A tryptophan on a β-strand marked one edge of the site studied here, on a type VI secretion protein from Burkholderiaceae. The rest of the site comprised neighbouring strand residues and loops rich in aspartate, asparagine and proline. All structures and binding effects described here were computed by a model, and none was measured in an experiment.

Target sequence: MTDFARKLATWCLTACIAASLGGCAMPSVLSFKGDKVKWDAMAFSASDDVNNNSPVAVDVVFVTDEAMLARIAELPASKWFAGRADLVSTFPKSIGYRSWEFVPGQHLDVPGDTFDRPRVAAAFVFANYAGPGAHRVRIEQFSGRLAVQLDDNTLSVSAVK

Starting minibinder, 63 residues: QRPVNLDELTEEDREIIRALQKEYQALKKLAEETGDPEIEEAKEATPKKIKDFYKERFPDNFN

The predicted pose of the binder on its target:
Amino acid sequence: MTDFARKLATWCLTACIAASLGGCAMPSVLSFKGDKVKWDAMAFSASDDVNNNSPVAVDVVFVTDEAMLARIAELPASKWFAGRADLVSTFPKSIGYRSWEFVPGQHLDVPGDTFDRPRVAAAFVFANYAGPGAHRVRIEQFSGRLAVQLDDNTLSVSAVK
Amino acid sequence: QRPVNLDELTEEDREIIRALQKEYQALKKLAEETGDPEIEEAKEATPKKIKDFYKERFPDNFN
């Protein structure tokens, strides 16, 4: 009785482990190559009261490996802007960015070709607000048209339909 | 549209912008303290004045 129940539990545990391993291998291999950035365009809009009625710097940041992603994913914009020059100088193949400054009420359409269609582990938008907050948004969509809205102290990114 | 080149602002331009920003903060504080809809309206008009100042200096960057 106890020997049979023990052997049955061992087979069930073994089968679950094997099924888990078989199910996970394919996605890991595909995700290693990253995502190709294929945006058609990115539109930036700054509200009339953006950043306490002040210009705001905005960086679109491309991260190409998982180690750099771990460094950037929890970084507030204030630390990104303070350290970006040193970071890109030290790790030029792991991270890059394109930078703009927007004045209150400005709108800018950026063609997708501007970003050179890199293959990335992740992409982020950072906005250099003076006010508190992380001011970082991770971009989850790598095709179509995106909109970046810069409000008083809030940064948002959405798909444009 | 072109990126804005903020280095083209003169110190006189920056002083005008700073004065408008200071006015906005004073109106914001007063609106919070009083709840007066006329003060709120004046507060909301100030960002438009600042935008118009930038638009006058950088007309090619606005539609």
């Amino acid at each position: 009785m106890t020997d049979f129940a023990r052997k049955l539990a061992t087979w069930c545990l073994t089968a679950c482990i094997a099924a888990s391993l078989g199910g996970c291998a394919m996605p890991s291999v595909l995700s290693f190559k990253g995502d190709k950035v294929k945006w058609d365009a990115m539109a930036f809009s700054a509200s009339d009261d953006v950043n306490n009625n002040s210009p705001v710097a905005v960086d679109v940041v491309f991260v190409t490996d998982e180690a750099m992603l771990a460094r950037i994913a929890e970084l507030p914009a204030s630390k990104w802007f303070a350290g970006r020059a040193d970071l890109v100088s030290t790790f030029p193949k792991s991270i890059g960015y394109r930078s703009w400054e927007f004045v209150p009420g400005q709108h800018l359409d950026v063609p997708g070709d501007t970003f050179d269609r890199p293959r990335v582990a992740a992409a982020f938008v950072f906005a250099n607000y003076a006010g508190p907050g992380a001011h970082r948004v991770r971009i989850e969509q790598f095709s179509g048209r995106l909109a970046v809205q810069l409000d008083d102290n809030t940064l948002s990114v959405s798909a444009v339909k | 549209q072109r990126p804005v080149n903020l280095d083209e602002l003169t110190e006189e331009d920056r002083e005008i912008i700073r004065a408008l920003q200071k006015e906005y903060q004073a109106l914001k504080k007063l609106a919070e303290e009083t709840g007066d809809p006329e003060i709120e309206e004046a507060k909301e008009a100030t960002p438009k004045k600042i935008k118009d100042f930038y638009k006058e200096r950088f007309p090619d960057n606005f539609n």

In the starting model, the binder's first helix formed hydrogen bonds with target residues N52, N53 and S54. Its second helix lay across target D48, N53, P55, V103 and P104, and its terminal loops reached the strands. Each design was compared with the template, the best design up to that point. Mutations always refer to the binder.

Y54K was predicted to weaken binding. The tyrosine, on the second helix, had rested against target P55, V103 and P104, and the mutant could not be placed reliably. A flexible, charged lysine was probably a poor substitute for a ring on this nonpolar patch.

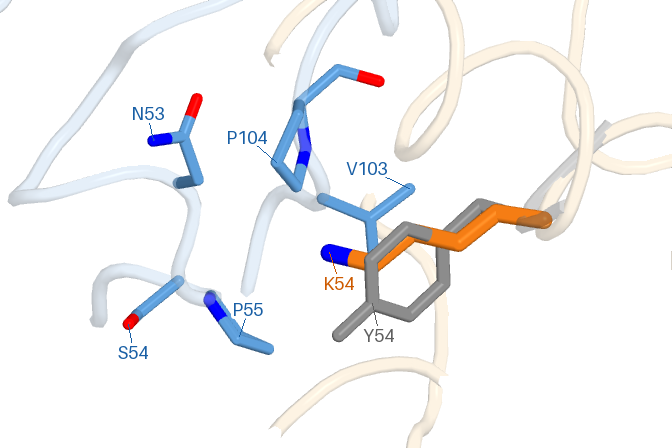
Y54K laid onto the template's pose near target P55, V103 and P104, with the old side chain in gray, the new one in orange and target residues in blue. Each close-up shows one of several predicted models, with close polar atoms joined by dashes; the description keeps to bonds found in a majority of the models.

With Q25R, predicted affinity decreased. The glutamine, on the first helix, had formed a hydrogen bond with target N52. Arginine can also donate hydrogen bonds, but this design had no dependable pose, so the cause of the loss on this template remained unclear.

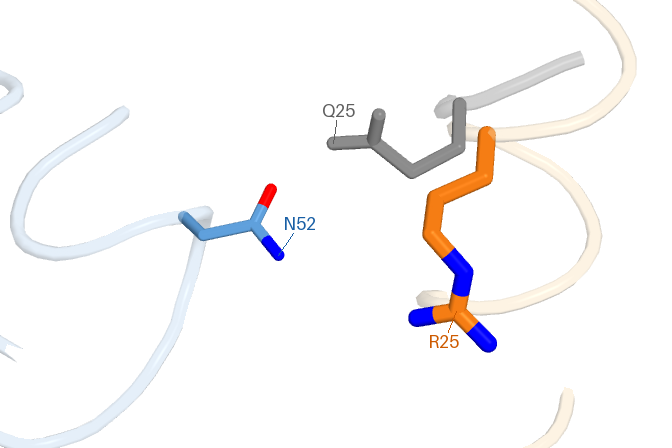
Q25R beside target N52.

I50V was predicted to destabilize the complex. The isoleucine, on the second helix, had lain against target N53. Valine is shorter by one carbon, but the binding geometry became too uncertain to show whether that contact had suffered.

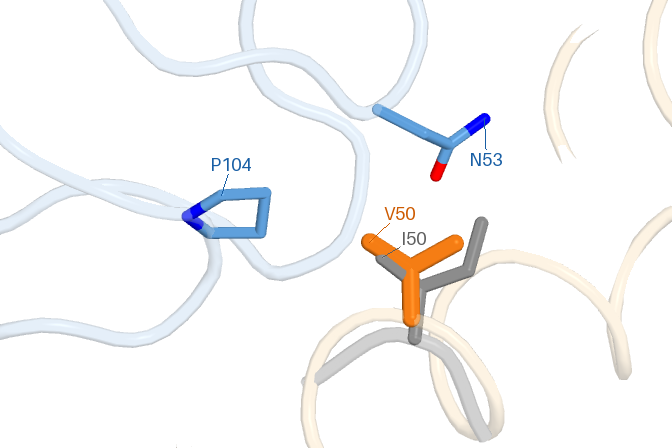
I50V near target N53 and P104.

The L6D/Q25M design was less likely to bind, by the model, and its placement was uncertain. L6, in the N-terminal loop, had contacted target P55 and E101, so aspartate would have brought a negative charge near a glutamate. Methionine could not reproduce the hydrogen bond from Q25 to target N52. Either change could have been responsible.

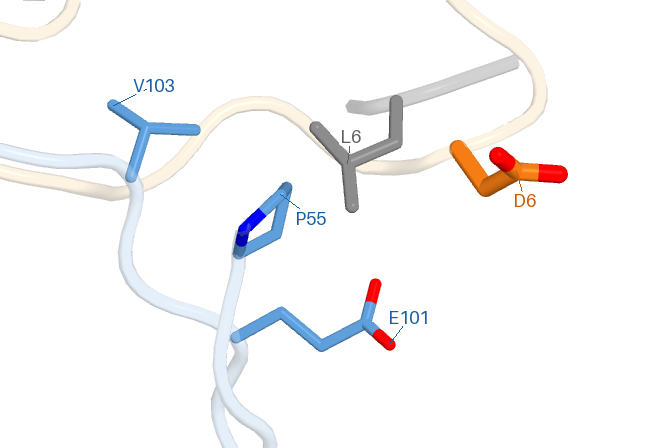
L6D laid onto the template's pose near target P55, E101 and V103.

P47M was predicted to stabilize the complex and became the template. On the second helix, the proline had touched only target D48, whereas methionine reached D49 as well. Binder Y54 gained contact with target N53, including a hydrogen bond to its backbone, and binder V4 met target E101, although binder K51 lost contact with target G105. The longer side chain probably covered the acidic loop better, and replacing proline may also have eased the helix.

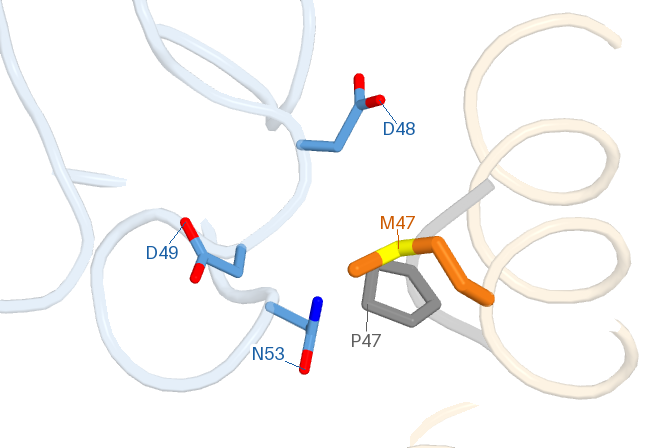
P47M near target D48, D49 and N53.

R2F/F62Q was predicted to bind much more weakly and yielded no reliable complex. R2 had made no persistent target contact, while F62, in the C-terminal loop, had covered target V103 and G105. Losing that aromatic surface was the more obvious explanation, but the mutations were not separated.

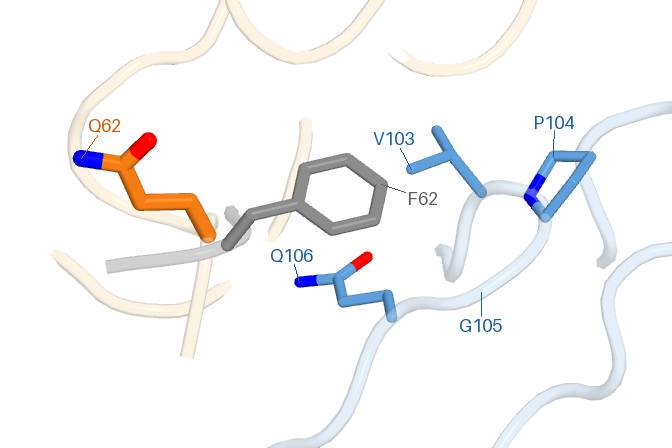
F62Q near target V103, P104, G105 and Q106.

Predicted affinity fell sharply with N61T. The asparagine, also in the C-terminal loop, had rested against target Q106 and formed a hydrogen bond with it. The mutant's pose was unresolved, leaving the reason open, though threonine's branch next to the backbone may have suited this loop poorly.

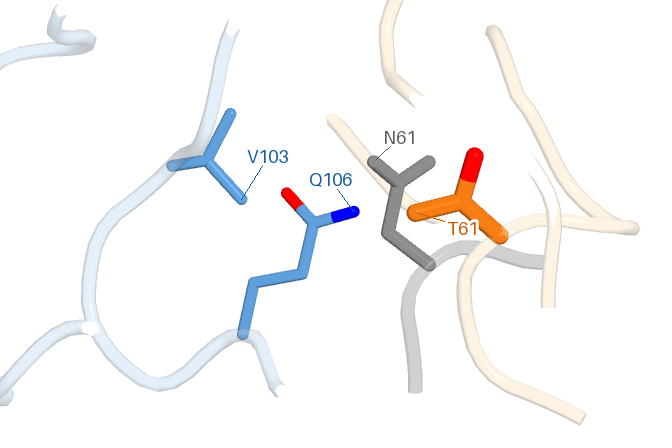
N61T near target V103 and Q106.

V4I/Y54D was predicted to destabilize the complex greatly, and no trustworthy pose emerged. V4I slightly enlarged an N-terminal side chain that had touched target E101. Y54D put a short carboxylate where the ring had met target N53, P55, V103 and P104. That charge seemed the likelier cause, given the earlier response to lysine.

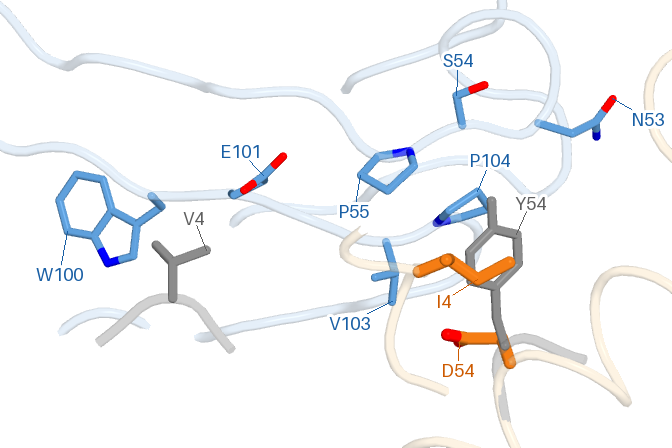
V4I/Y54D laid onto the template's pose near target N53, P55, E101, V103 and P104.

M47K/K51Q was predicted to weaken binding. K47 retained contact with target D49 but not D48, and Q51, on the same helix, still touched D48 but could not form the former salt bridge. Binder Y24 gained a hydrogen bond to target N53, while the contacts of binder Y54 with N53 and of V4 with target E101 disappeared. Moving the positive charge along the helix apparently did not replace the original ion pair.

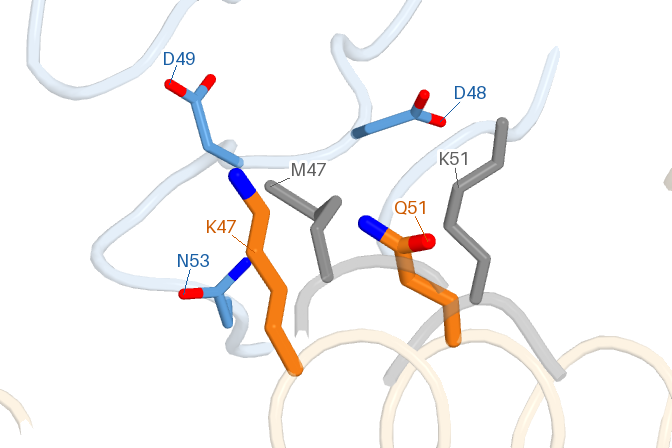
M47K/K51Q near target D48, D49 and N53.

The model rated Q1E/Y54T far less likely to bind and could not settle on its position. Q1 had no lasting target contact in this template. Threonine at 54 kept a hydroxyl but lacked the reach and flat face of tyrosine, which probably left the target's nonpolar patch poorly covered.

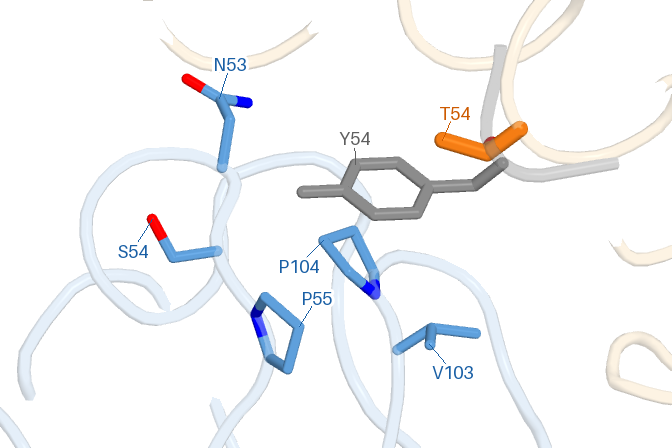
Y54T laid onto the template's pose near target N53, P55, V103 and P104.

Y54F/F58L was predicted to weaken binding greatly, with no dependable pose. Phenylalanine preserved the ring at 54 but removed the hydroxyl able to bond with the backbone of target N53. Leucine replaced a second ring, in the C-terminal loop, that had touched target V103. The pairing left open whether phenylalanine alone would serve at 54.

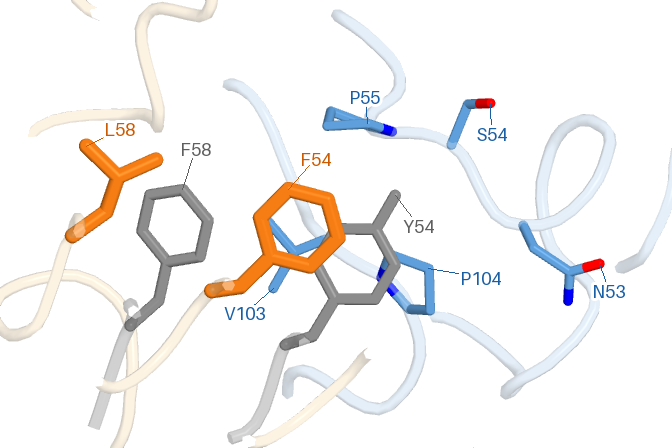
Y54F/F58L near target N53, P55, V103 and P104.

With R2K/N61A, predicted affinity increased, and both mutations were carried forward. K2 only grazed target Q106 and L108, and A61 stayed against Q106 without the former hydrogen bond. Binder Q1 gained a hydrogen bond to the backbone of target D109, binder P3 met target L108, and binder Y24 met target N52. The binder lost the Q25 bond to N52, the Y54 bond to N53 and the V4 contact with E101. The benefit may have come from resettling of the termini, but could not be assigned to either mutation. The hydrogen bond from position 61 was evidently dispensable.

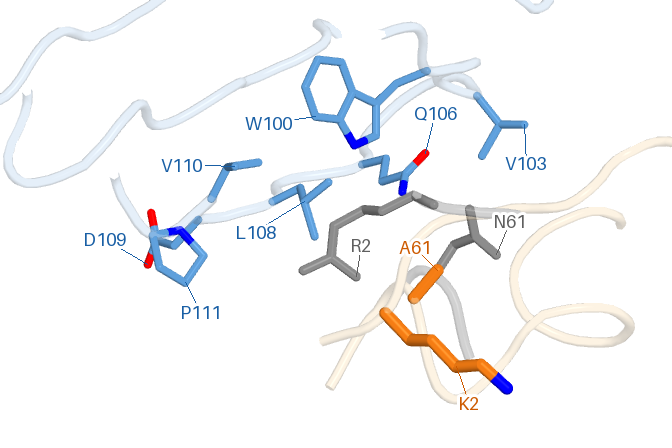
R2K/N61A near target W100, Q106, L108 and D109.

On this template, Q25R was predicted to strengthen binding and was retained. Both glutamine and arginine only brushed target N52, while binder Q21 lost its hydrogen bond to target S54 and binder M47 lost a contact with target N53. These contacts did not explain the gain. The reversal from the earlier Q25R design may have arisen because the glutamine no longer had a hydrogen bond to give up.

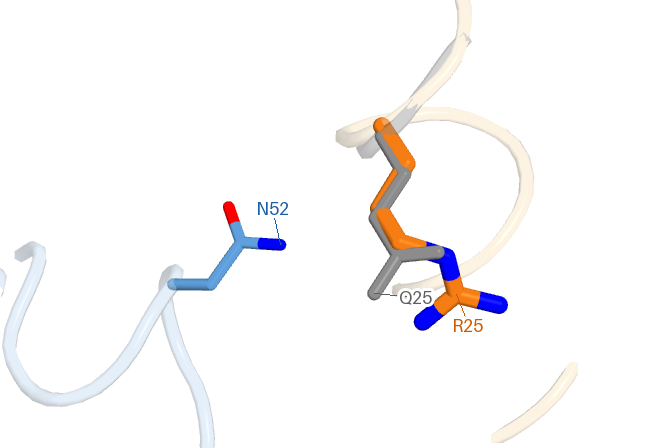
Q25R beside target N52.

Y54L was predicted to bind far more weakly, and its placement was unreliable. Leucine preserved nonpolar character opposite target P55, V103 and P104. Hydrophobicity alone therefore seemed insufficient, perhaps because prolines stack well against a broad aromatic face.

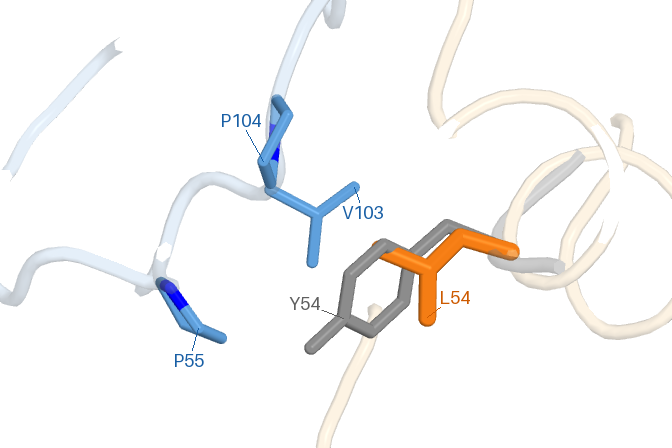
Y54L laid onto the template's pose near target P55, V103 and P104.

L6F/Y24L was predicted to destabilize the complex markedly. F6 kept the leucine's contacts with target P55 and E101 and added V103. On the first helix, L24 retained target N53 but lost N52. Binder Q21 and K28 gained hydrogen bonds in that loop, but K28 lost its salt bridge with target D152, and binder P3 left target L108. The new contacts apparently did not make up for losses at both edges of the site.

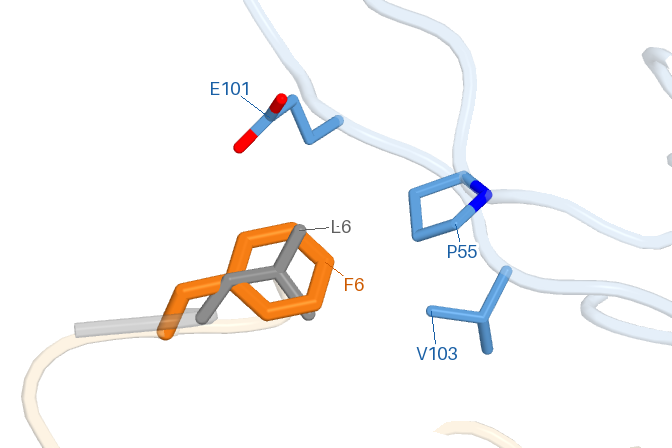
L6F near target P55, E101 and V103.

Q1G/I50V was predicted to bind more tightly and became the template. G1 only skimmed target H107 and L108, where glutamine had rested against L108, while V50 touched target P104 as well as N53. Binder K2 gained a backbone hydrogen bond to target Q106, binder V4 regained target E101, and binder Q21 bonded to the backbone of target N52. Glycine may have let the N-terminus lie closer along the strand. Because I50V alone had been unfavorable on the starting design, its contribution here was uncertain.

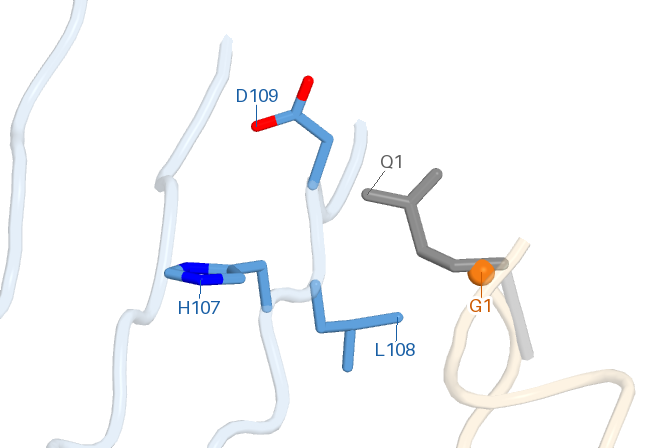
Q1G near target H107, L108 and D109.

P3N/Y54L produced a large decrease in predicted affinity and no credible pose. P3 had nestled against target W100 and L108, a nonpolar surface less suited to asparagine. Y54L had already been strongly unfavorable alone, so this design revealed little about position 3.

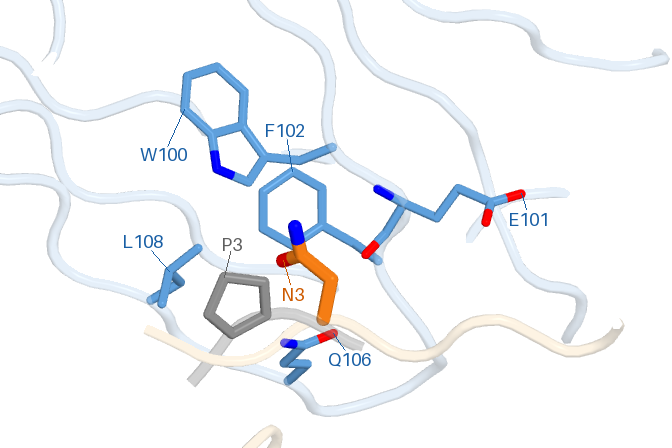
P3N laid onto the template's pose near target W100, Q106 and L108.

K2M/V4F was much less likely to bind, by the model. M2 lost the backbone hydrogen bond to target Q106 and only grazed target S99, while F4 contacted target V103 and Q106 in place of E101. On the first helix, binder Q21, Y24 and K28 lost interactions with target N52, although new hydrogen bonds formed to target D49, N52 and N53. The bulky phenylalanine may have displaced the N-terminal loop, but its effect was not isolated.

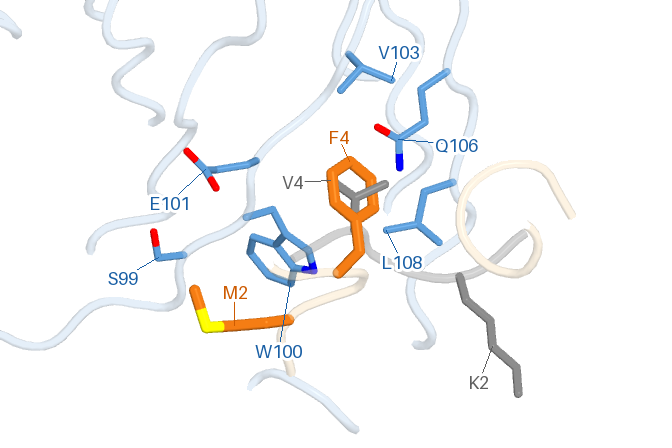
K2M/V4F near target S99, E101, V103 and Q106.

K22E/M47K left predicted affinity essentially unchanged, and the template was kept. Position 22, on the first helix, had no persistent target contact with either side chain. K47 touched target D48 and D49, as methionine had, and also N53. Binder Q21 exchanged its bonds to target N52 and S54 for one to the N53 backbone, and binder V50 lost target P104. Lysine thus seemed tolerable at 47 with K51 intact, pointing to K51Q as the likelier liability in the earlier pair.

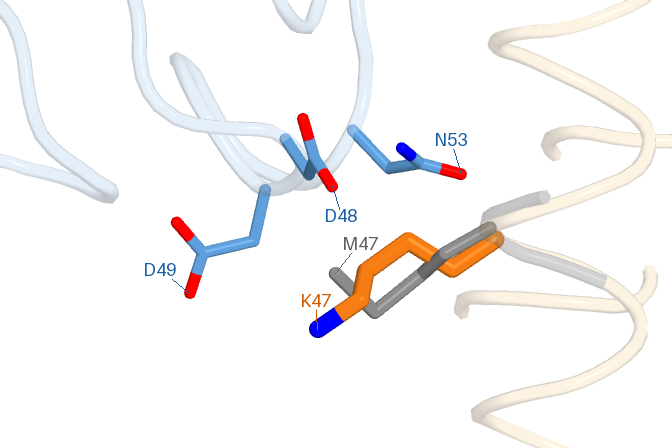
M47K near target D48, D49 and N53.

The best design carried Q1G/R2K/Q25R/P47M/I50V/N61A. It was predicted to bind far more tightly than the starting design, with a confidently modelled interface.

Final sequence: GKPVNLDELTEEDREIIRALQKEYRALKKLAEETGDPEIEEAKEATMKKVKDFYKERFPDAFN

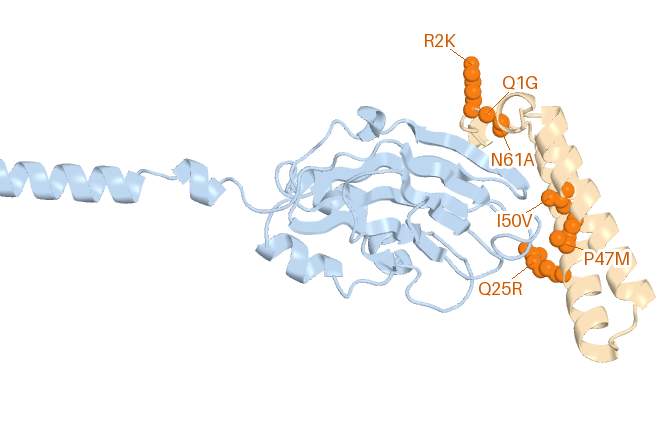
The final complex, with the target in pale blue, the binder in pale orange and side chains that differ from the start as orange spheres.

Overall, the predictions favored a binder with tyrosine at 54, covering target P55, V103 and P104. Every design that replaced it fared worse, including those with lysine or leucine alone. At the target's acidic loop, they favored K51 paired with D48 and a long side chain such as methionine at 47, spanning D48 and D49. Along the first helix, Q21, Y24 and K28 engaged target N52 to S54, with K28 also pairing with target D152. The value of arginine at 25 and valine at 50 depended on the surrounding sequence.

At the strands, the predictions favored compact N-terminal residues, with P3 against target W100 and L108, V4 and L6 against target E101, and the backbone of K2 bonded to target Q106. The preferred C-terminal loop had alanine at 61 and kept its phenylalanines, with F62 over target V103, G105 and Q106. The clearest changes to avoid were loss of the ring at 54 and threonine at 61. Paired mutations also argued, less directly, against phenylalanine at 4 or 6, aspartate at 6, loss of the charge at 51 and removal of the rings at 24, 58 or 62.